# Editing a minibinder against an HTH luxR-type domain-containing protein

The target is an HTH luxR-type domain-containing protein from Dyadobacter.

Target sequence: MSENSLLTFLDNNNSWQDLAQLLRLTKREWEVVVLLSRGLGTSDIATIICVEPKSVDNYRCKIAGKLKLKGRNKLFFYCLYNRDMLEQIYRQLLSI

Starting binder: PPPRRLARRAIYRVIEELLEILKSMAKSKDKGASPGDLSRLLKLALKLYRAYWELDDAAEEEEEEEEDEEDEEEEEDEEDDDD

This is the structural model for those sequences.
Amino acid sequence: MSENSLLTFLDNNNSWQDLAQLLRLTKREWEVVVLLSRGLGTSDIATIICVEPKSVDNYRCKIAGKLKLKGRNKLFFYCLYNRDMLEQIYRQLLSI
Amino acid sequence: PPPRRLARRAIYRVIEELLEILKSMAKSKDKGASPGDLSRLLKLALKLYRAYWELDDAAEEEEEEEEDEEDEEEEEDEEDDDD
């Protein structure tokens, strides 16, 4: 996926504000976001990244704050809804 | 303030400015912004952010440094424990 494809996606979905907020996430927070987008819950994520479930809850809280998502499960549904965008950005970041 | 926190803040401000320029150029398609120019600027922003990830690891250490301010009296307060 080229940068042109991401640019087209951002314009088509009016996602520029989302990108600005997503580029505030840490590397660990991105790992959590990608796993949430794949439908994994806190317990599974904790196992995969080798931390305590409470640490995953803390990451989710920090991510929700940075993305300005309020409400129970808003972050989980945001990640599911935006999976294609989140995966695309993450792959671009890893390929650099 | 710790130097790594300052560097992180400076890089993040540059990333924010690049994203604002990109957003403005994308909205102003009549202004002659080419897709190639937008793509190059987006790539630059992502490269800066990728470097920010390495500073971000250091920023997590800076959070520990705030705890370390409470622990300035670590083992260095002890005279010489070594044989």
């Amino acid at each position: 996926m080229s940068e042109n494809s991401l640019l087209t996606f951002l314009d088509n979905n009016n996602s520029w504000q989302d990108l600005a907020q997503l580029l505030r996430l840490t590397k660990r927070e991105w790992e959590v976001v990608v796993l949430l987008s794949r439908g994994l819950g806190t317990s599974d994520i904790a196992t995969i990244i080798c931390v305590e479930p409470k640490s995953v809850d803390n990451y989710r809280c920090k991510i929700a704050g940075k993305l300005k998502l309020k409400g129970r499960n808003k972050l989980f549904f945001y990640c599911l809804y935006n999976r294609d965008m989140l995966e695309q950005i993450y792959r671009q970041l890893l390929s650099i | 303030p710790p130097p790594r926190r300052l560097a992180r803040r400076a890089i993040y401000r540059v990333i924010e400015e690049l994203l604002e320029i990109l957003k403005s150029m994308a909205k102003s398609k009549d202004k002659g912004a080419s897709p190639g120019d937008l793509s190059r600027l987006l790539k630059l922003a992502l490269k800066l952010y990728r470097a920010y990830w390495e500073l971000d690891d250091a920023a997590e250490e800076e959070e520990e440094e705030e705890e370390d301010e409470e622990d300035e009296e670590e083992e260095e307060d002890e005279e010489d424990d070594d044989d």

All structures and outcomes here are computed predictions, not experimental measurements.

## A26V/Y49V/D57E

Given A26V/Y49V/D57E, the starting binder is predicted to bind the target better. In the binder's first helix, Val26 keeps alanine's contact with target Trp16 and also reaches Asp11. In the second, Val49 still rests on target Leu23 and Leu93, but gives up tyrosine's hydrogen bonds to Trp30 and the target backbone. Binder Leu22 gains target Leu7, while Glu57 has no lasting partner. The smaller residue at 49 may let the helices settle better, though no edit is tested alone. This variant becomes the reference, the design on which further edits are made.

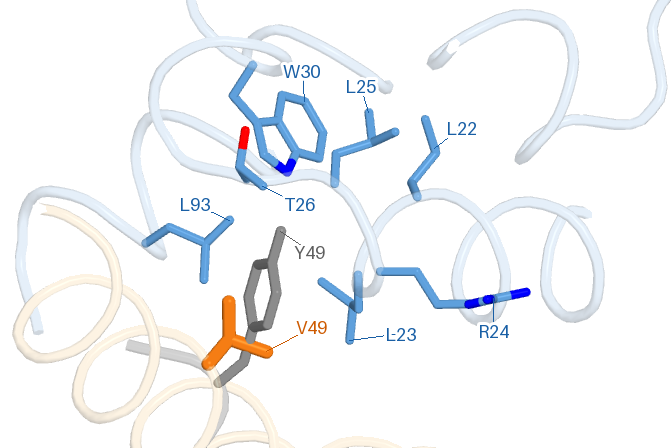
Y49V near target Leu23, Trp30 and Leu93, with the old side chain gray, the new one orange and target residues blue. Throughout, dashed lines are the polar contacts of just the one model drawn; the description keeps to bonds found in a majority of the models.

## L19F/S39N/D56T

The L19F/S39N/D56T substitution is predicted to be neutral for affinity. At binder position 19, phenylalanine keeps target Leu19 and Ala20 and trades Leu23 for Trp16, plausibly an even exchange of hydrophobic surface. Binder Asn39 only grazes the target, as serine does, and Thr56 stays against target Thr26. Binder Glu60 gains a hydrogen bond to that threonine but approaches the like charge of target Glu29. The reference stands.

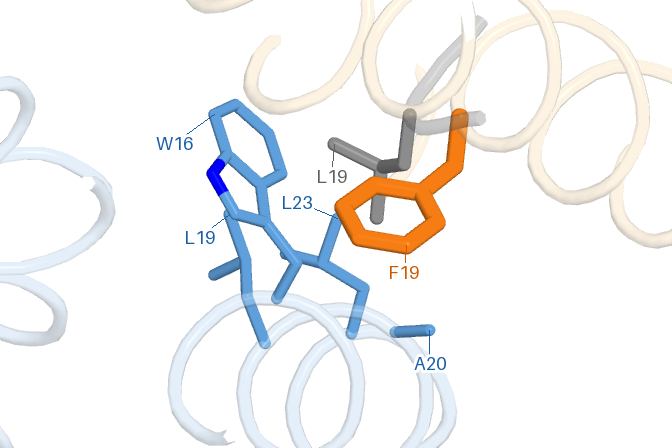
L19F beside target Trp16, Leu19, Ala20 and Leu23.

## L19F/K47R/R50L/E67R

Swap in L19F/K47R/R50L/E67R and the binder is predicted to end up weaker. No reliable pose emerges, so the new contacts are unknown. Since Phe19 is tolerated in the previous variant, one suspect is R50L: a leucine side chain cannot replace arginine's hydrogen bond to the backbone of target Leu93. The edits are dropped.

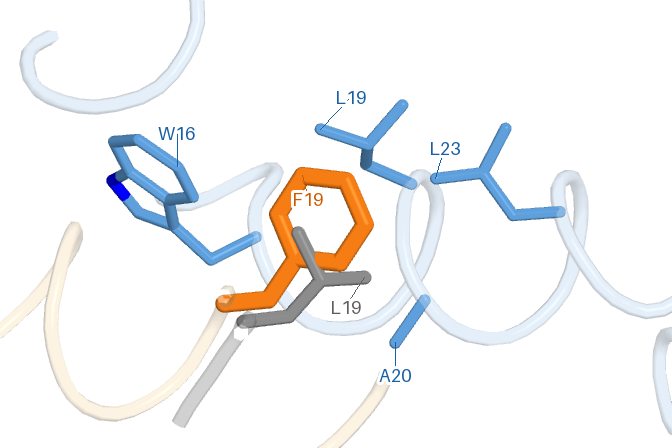
L19F with target Trp16, Leu19, Ala20 and Leu23.

## K23R/K47F/E63G/E64Q

With K23R/K47F/E63G/E64Q, the binder is expected to bind much as the reference does. Its Arg23 lies against target Trp16 and its Phe47 against target Ile96, just as the lysines do, suggesting that these contacts need nonpolar surface more than lysine itself. Binder positions 63 and 64 do not engage the target. Nothing is carried forward.

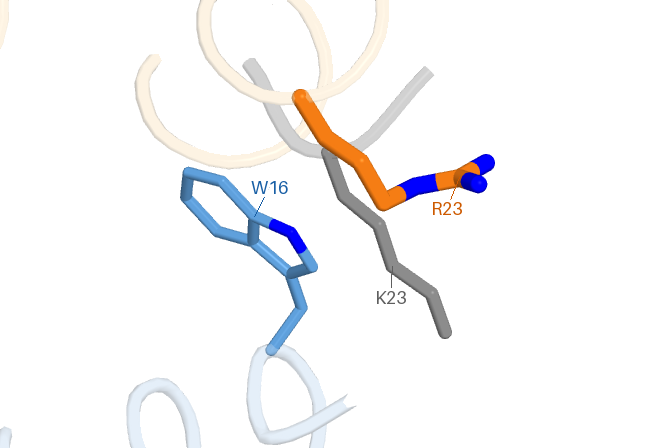
K23R beside target Trp16.

## E16T/K47L/E67S

The E16T/K47L/E67S substitution leaves predicted affinity about the same. Binder Leu47 is another side chain able to cover target Ile96. Threonine at binder position 16 loses only a glancing contact with target Arg24, and position 67 has no steady partner either way. The reference is unchanged.

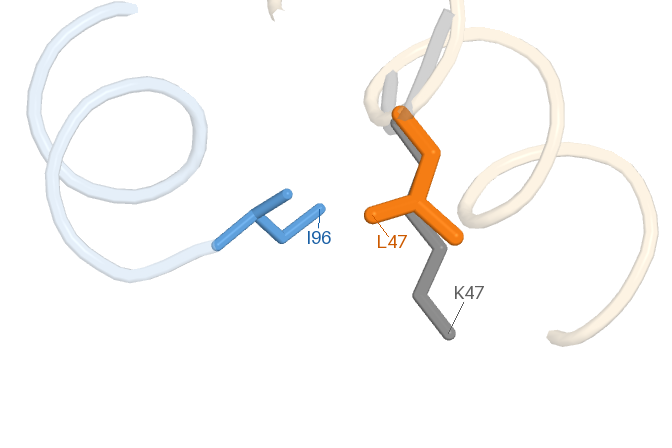
K47L beside target Ile96.

## L19Q/L38V/E63Q

Swap in L19Q/L38V/E63Q and modelled binding weakens, with no dependable pose. In the reference, binder Leu19 sits on a hydrophobic patch of target Leu19, Ala20 and Leu23, where burying glutamine's polar amide would probably be costly. Binder Leu38 only brushes target Leu7 and Glu63 has no stable contact, making them less likely causes. The variant is set aside.

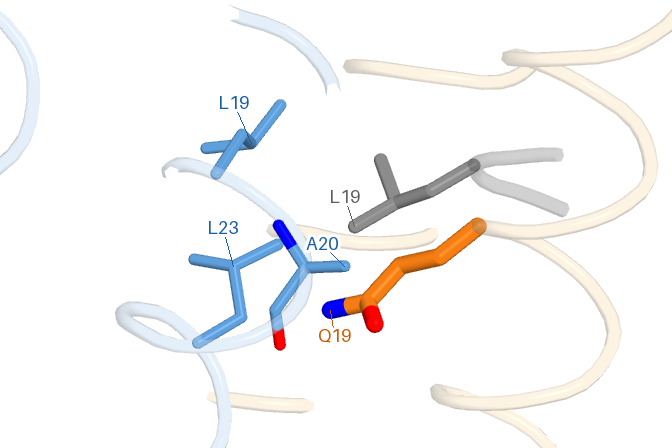
L19Q with target Leu19, Ala20 and Leu23.

## Y12L/K27Q/S39R/D77K

If the binder is given Y12L/K27Q/S39R/D77K, it is predicted to bind better. Its long Arg39 settles against target Glu3 and Asn4, which serine hardly reaches, and a positive charge may suit that glutamate. Binder Leu12 stays on target Arg24 without tyrosine's backbone hydrogen bond. Binder Gln27 skims the surface around target Trp16, Lys77 stays free, and Leu22 loses target Leu7. Arg39 is a plausible but unproven source of the gain. All four edits enter the reference.

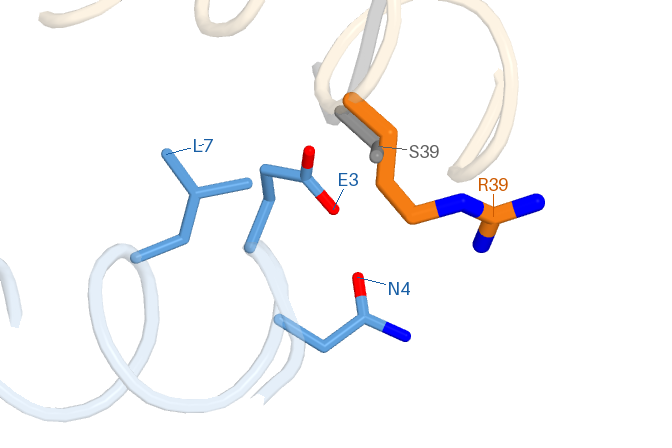
S39R near target Glu3, Asn4 and Leu7.

## E16N/L19A/R50D/D56K

The E16N/L19A/R50D/D56K substitution sharply reduces predicted affinity and is discarded. Without a trustworthy pose, only the old contacts offer clues. Binder Glu16 forms a salt bridge with target Arg24 in the reference, Leu19 covers the hydrophobic patch, and Arg50 hydrogen-bonds to the backbone of target Leu93 and Leu94. Their replacements lack the charge, bulk and donor groups, respectively. D56K also reverses a charge beside target Thr26.

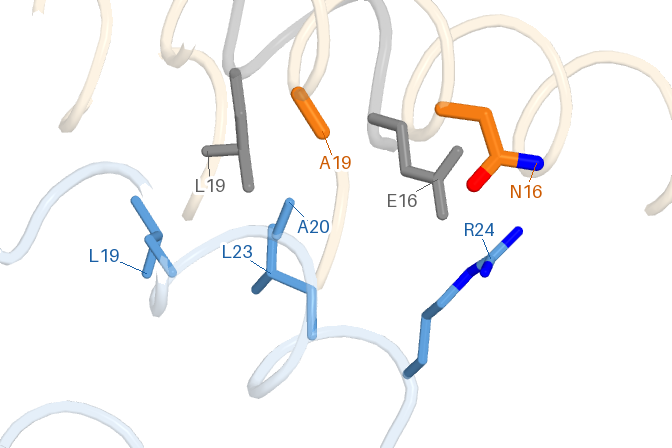
L19A and E16N with target Leu19, Ala20, Leu23 and Arg24.

## K23V/L46I/R50M

Swap in K23V/L46I/R50M and the binder is expected to be far weaker; it cannot be placed with confidence. Methionine lacks the side-chain donors of binder Arg50. Isoleucine branches closer to the backbone than binder Leu46 and may fit target Leu23, Leu93 and Ile96 less well, while K23V shortens the side chain on target Trp16. These effects cannot be separated, and the reference stays.

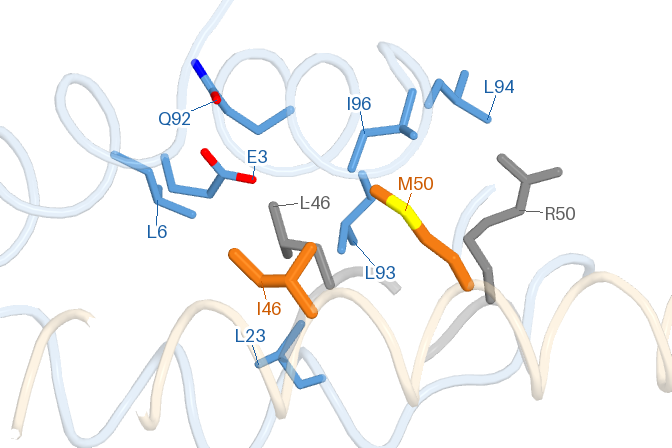
L46I and R50M near target Leu23, Leu93, Leu94 and Ile96.

## L19M/L22E/L42I/K47Y

Given L19M/L22E/L42I/K47Y, the binder is predicted to bind far worse. Its Met19 keeps leucine's partners, but its charged Glu22 abandons target Trp16. Binder Ile42 retains target Leu7 and exchanges Glu3 and Leu6 for Trp16, while binder Tyr47 scarcely meets target Ile96. Binder Lys23, Val26 and Lys43 also lose contacts, suggesting that disturbed hydrophobic packing loosens its surroundings. None of these edits is kept.

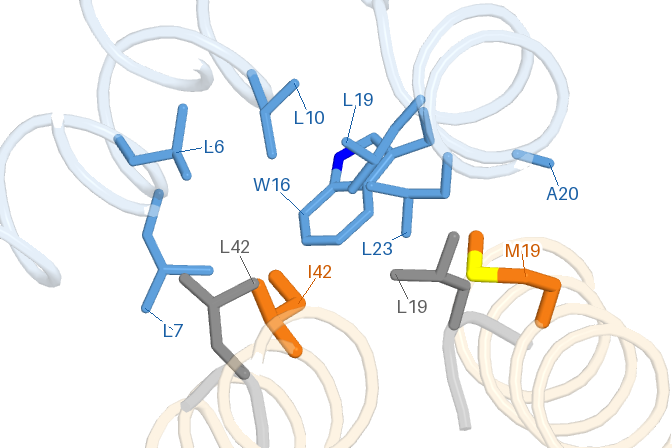
L19M and L42I among target Leu6, Leu7, Trp16, Leu19 and Leu23.

## L19R/L42V/D56F/E57R

The L19R/L42V/D56F/E57R substitution greatly lowers computed affinity and leaves the pose uncertain. Binder Arg19 would bring charge onto the hydrophobic patch, and Val42 would have less reach toward target Leu6 and Leu7. Binder Phe56 adds bulk by target Thr26, and binder Arg57 could repel target Lys27. Any of these may contribute, and the reference holds.

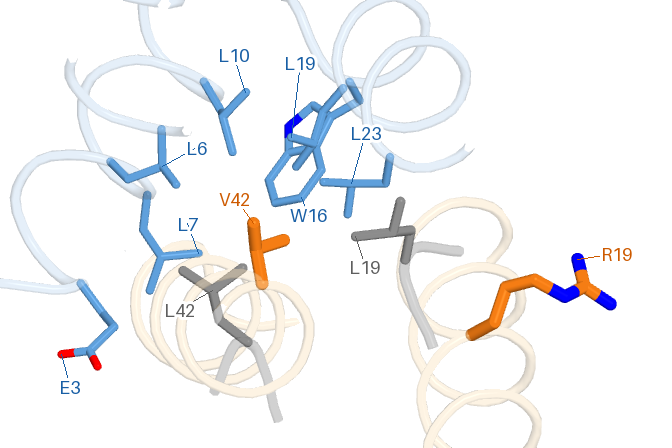
L19R and L42V laid onto the reference pose, near target Leu6, Leu7, Leu19 and Leu23.

## I15R/L19W/R50V

Swap in I15R/L19W/R50V and predicted binding ends up much weaker. Binder Arg15 trades isoleucine's packing on target Leu23 for a backbone hydrogen bond, and comes close to the target's positive Arg24. Binder Trp19 still covers the hydrophobic patch. Binder Val50 touches target Leu93 and Ile96 but loses arginine's hydrogen bonds. That loss and the charge repulsion are reasonable explanations. The edits are rejected.

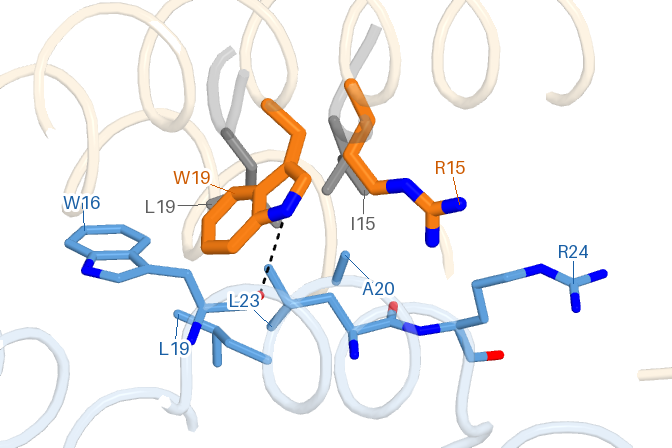
L19W and I15R beside target Trp16, Leu19, Leu23 and Arg24.

## A45L/K47R/L48T/E65A

With A45L/K47R/L48T/E65A, the binder is expected to bind better. Its Leu45 reaches target Leu23, which alanine does not, and its Leu19 and Leu46 let go of that residue. Binder Leu19 gains target Trp16, and binder Leu22 regains target Leu7. Binder Arg47 keeps target Ile96, while Thr48 and Ala65 make no steady contact. Hydrophobic repacking around Leu45 is the likeliest reading, though the edits come together. This is the new reference.

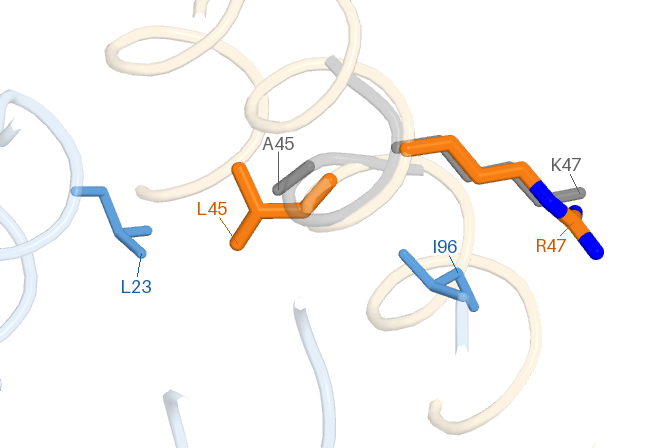
K47R and A45L with target Ile96 and Leu23.

## K23R/E70M/D71A

The K23R/E70M/D71A substitution is neutral for modelled affinity. Arginine again matches lysine against target Trp16, and binder positions 70 and 71 have no lasting contact before or after. The reference is retained.

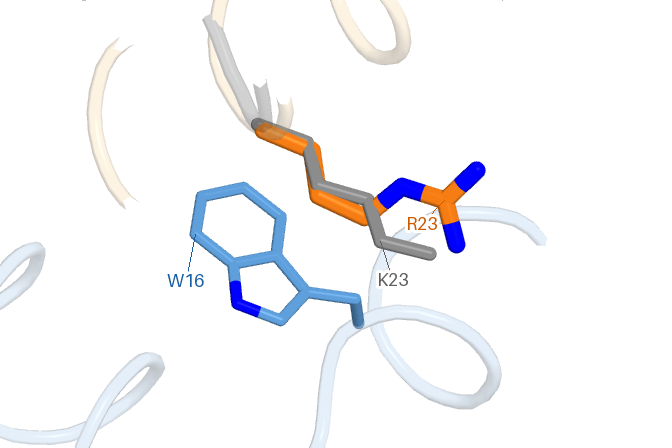
K23R next to target Trp16.

## L12Y/K23T/E78F

Swap in L12Y/K23T/E78F and the binder is predicted to be far weaker, in a shifted pose. Its Tyr12 only grazes target Arg24, and its Thr23 leaves target Trp16 for a faint touch on Ala20. Binder Ile15 and Leu19 lose hydrophobic contacts, and Phe78 finds no steady partner. Tyr12 is accommodated in earlier designs, so the small, polar Thr23 is a plausible cause. The edits are dropped.

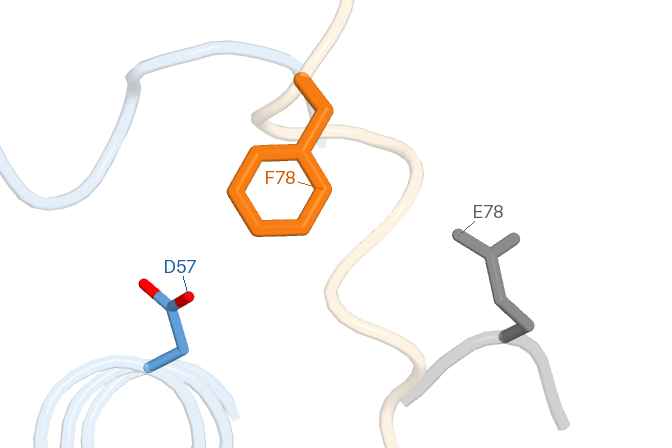
E78F and target Asp57, with the reference binder laid onto the variant's pose.

## R50W/D56Q/K77Y

If the binder is given R50W/D56Q/K77Y, it is expected to bind far worse. Its Trp50 lies against target Leu93, Leu94 and Ile96 and hydrogen-bonds to the Leu93 backbone, but the bond to Leu94 is gone. Binder Lys43 loses target Ile96 and binder Trp53 loses target Tyr90, so the rigid ring may disturb its neighbours. Binder Gln56 keeps target Thr26, and Tyr77 stays free. The reference stands.

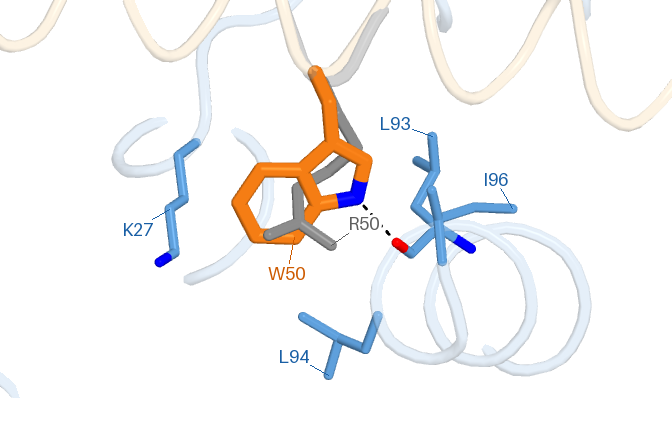
R50W near target Lys27, Leu93, Leu94 and Ile96.

## V26A/R47K/E70N/K77E

The V26A/R47K/E70N/K77E substitution makes little difference to predicted affinity. Binder Ala26 loses target Asp11 but keeps Trp16, binder Lys47 keeps target Ile96, and positions 70 and 77 remain unengaged. Since this reverses A26V and K47R, those edits probably contribute little to the earlier gains. The reference still keeps Val26 and Arg47.

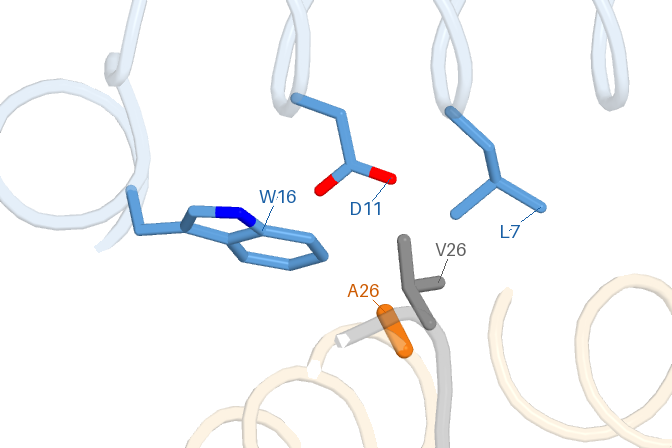
V26A near target Leu7, Asp11 and Trp16.

## K23V/K43R/A59I

Swap in K23V/K43R/A59I and the binder is predicted to end up stronger. Its Arg43 keeps target Ile96 and adds a salt bridge to Glu3, a plausible source of the gain. Binder Val23 holds target Trp16, unlike the similarly shaped but polar threonine, and Ile59 makes no steady contact. Valine's acceptance here suggests that K23V/L46I/R50M suffers from its other edits. This variant becomes the reference.

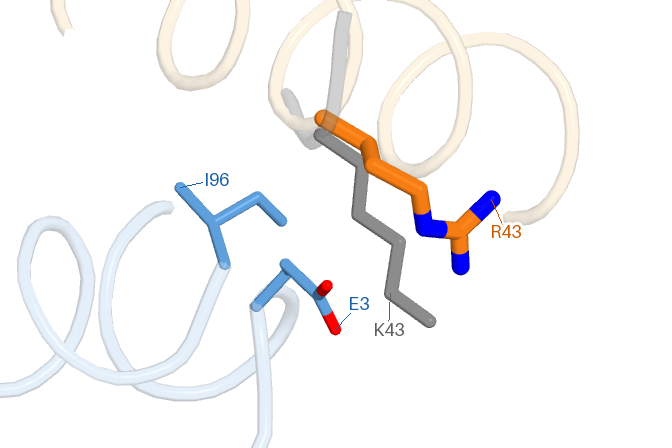
K43R with target Glu3 and Ile96.

## P3A/P35Q/D82E

Given P3A/P35Q/D82E, the binder is expected to bind no differently. Its Gln35 brushes target Asn4, as proline does, and also skims Leu7. Binder positions 3 and 82, near the chain ends, have no stable partners. The edits are not kept.

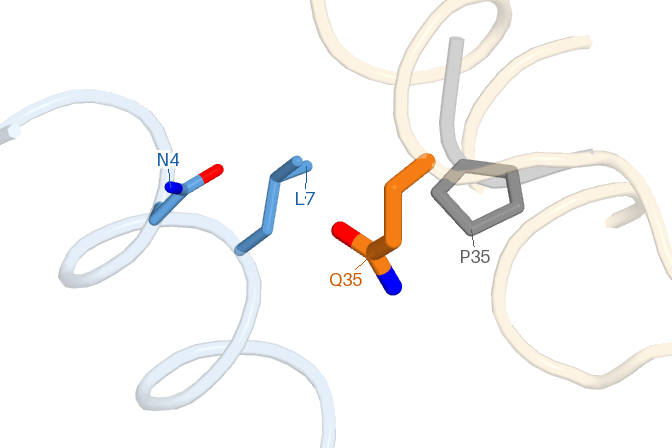
P35Q near target Asn4 and Leu7.

## The final design

The best design is the reference reached with K23V/K43R/A59I. It has a confidently modelled interface and is predicted to bind far better than the start. In all, it carries Y12L/K23V/A26V/K27Q/S39R/K43R/A45L/K47R/L48T/Y49V/D57E/A59I/E65A/D77K.

Final sequence: PPPRRLARRAILRVIEELLEILVSMVQSKDKGASPGDLRRLLRLLLRTVRAYWELDEAIEEEEEAEEDEEDEEEEEKEEDDDD

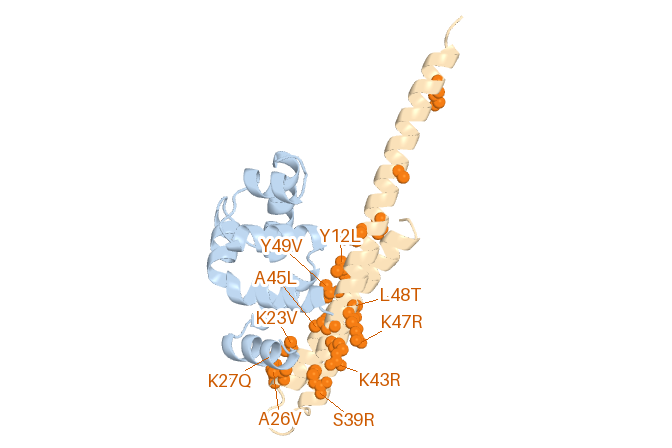
The final complex, with the target pale blue, the binder pale orange and side chains that differ from the start as orange spheres.

## What this target wants from a binder

The predictions favor two helices presenting a shared hydrophobic face. Binder Ile15, Leu19, Leu22, Val23 and Val26 cover target Leu7, Trp16, Leu19, Ala20 and Leu23. Binder Leu42, Leu45, Leu46 and Val49 extend that cover to target Leu6, Leu93 and Ile96. Aliphatic side chains suit these positions, although 19 tolerates phenylalanine and 23 accepts lysine or arginine.

Around this face, the predictions favor binder Arg39 and Arg43 near target Glu3, and Arg50 donating hydrogen bonds to the backbone of target Leu93 and Leu94. Every variant replacing Arg50 fares worse, though always with other edits present. Binder Tyr52 and Trp53 add aromatic packing and backbone hydrogen bonds around target Thr26, but are never varied. Binder position 47 is permissive, and the acidic tail offers little contact.

The changes to avoid, as inferred from combined edits, are replacing binder Arg50, putting charge at 15 or 22, making 19 small or polar, placing threonine at 23, and exchanging Leu42 or Leu46 for a beta-branched residue.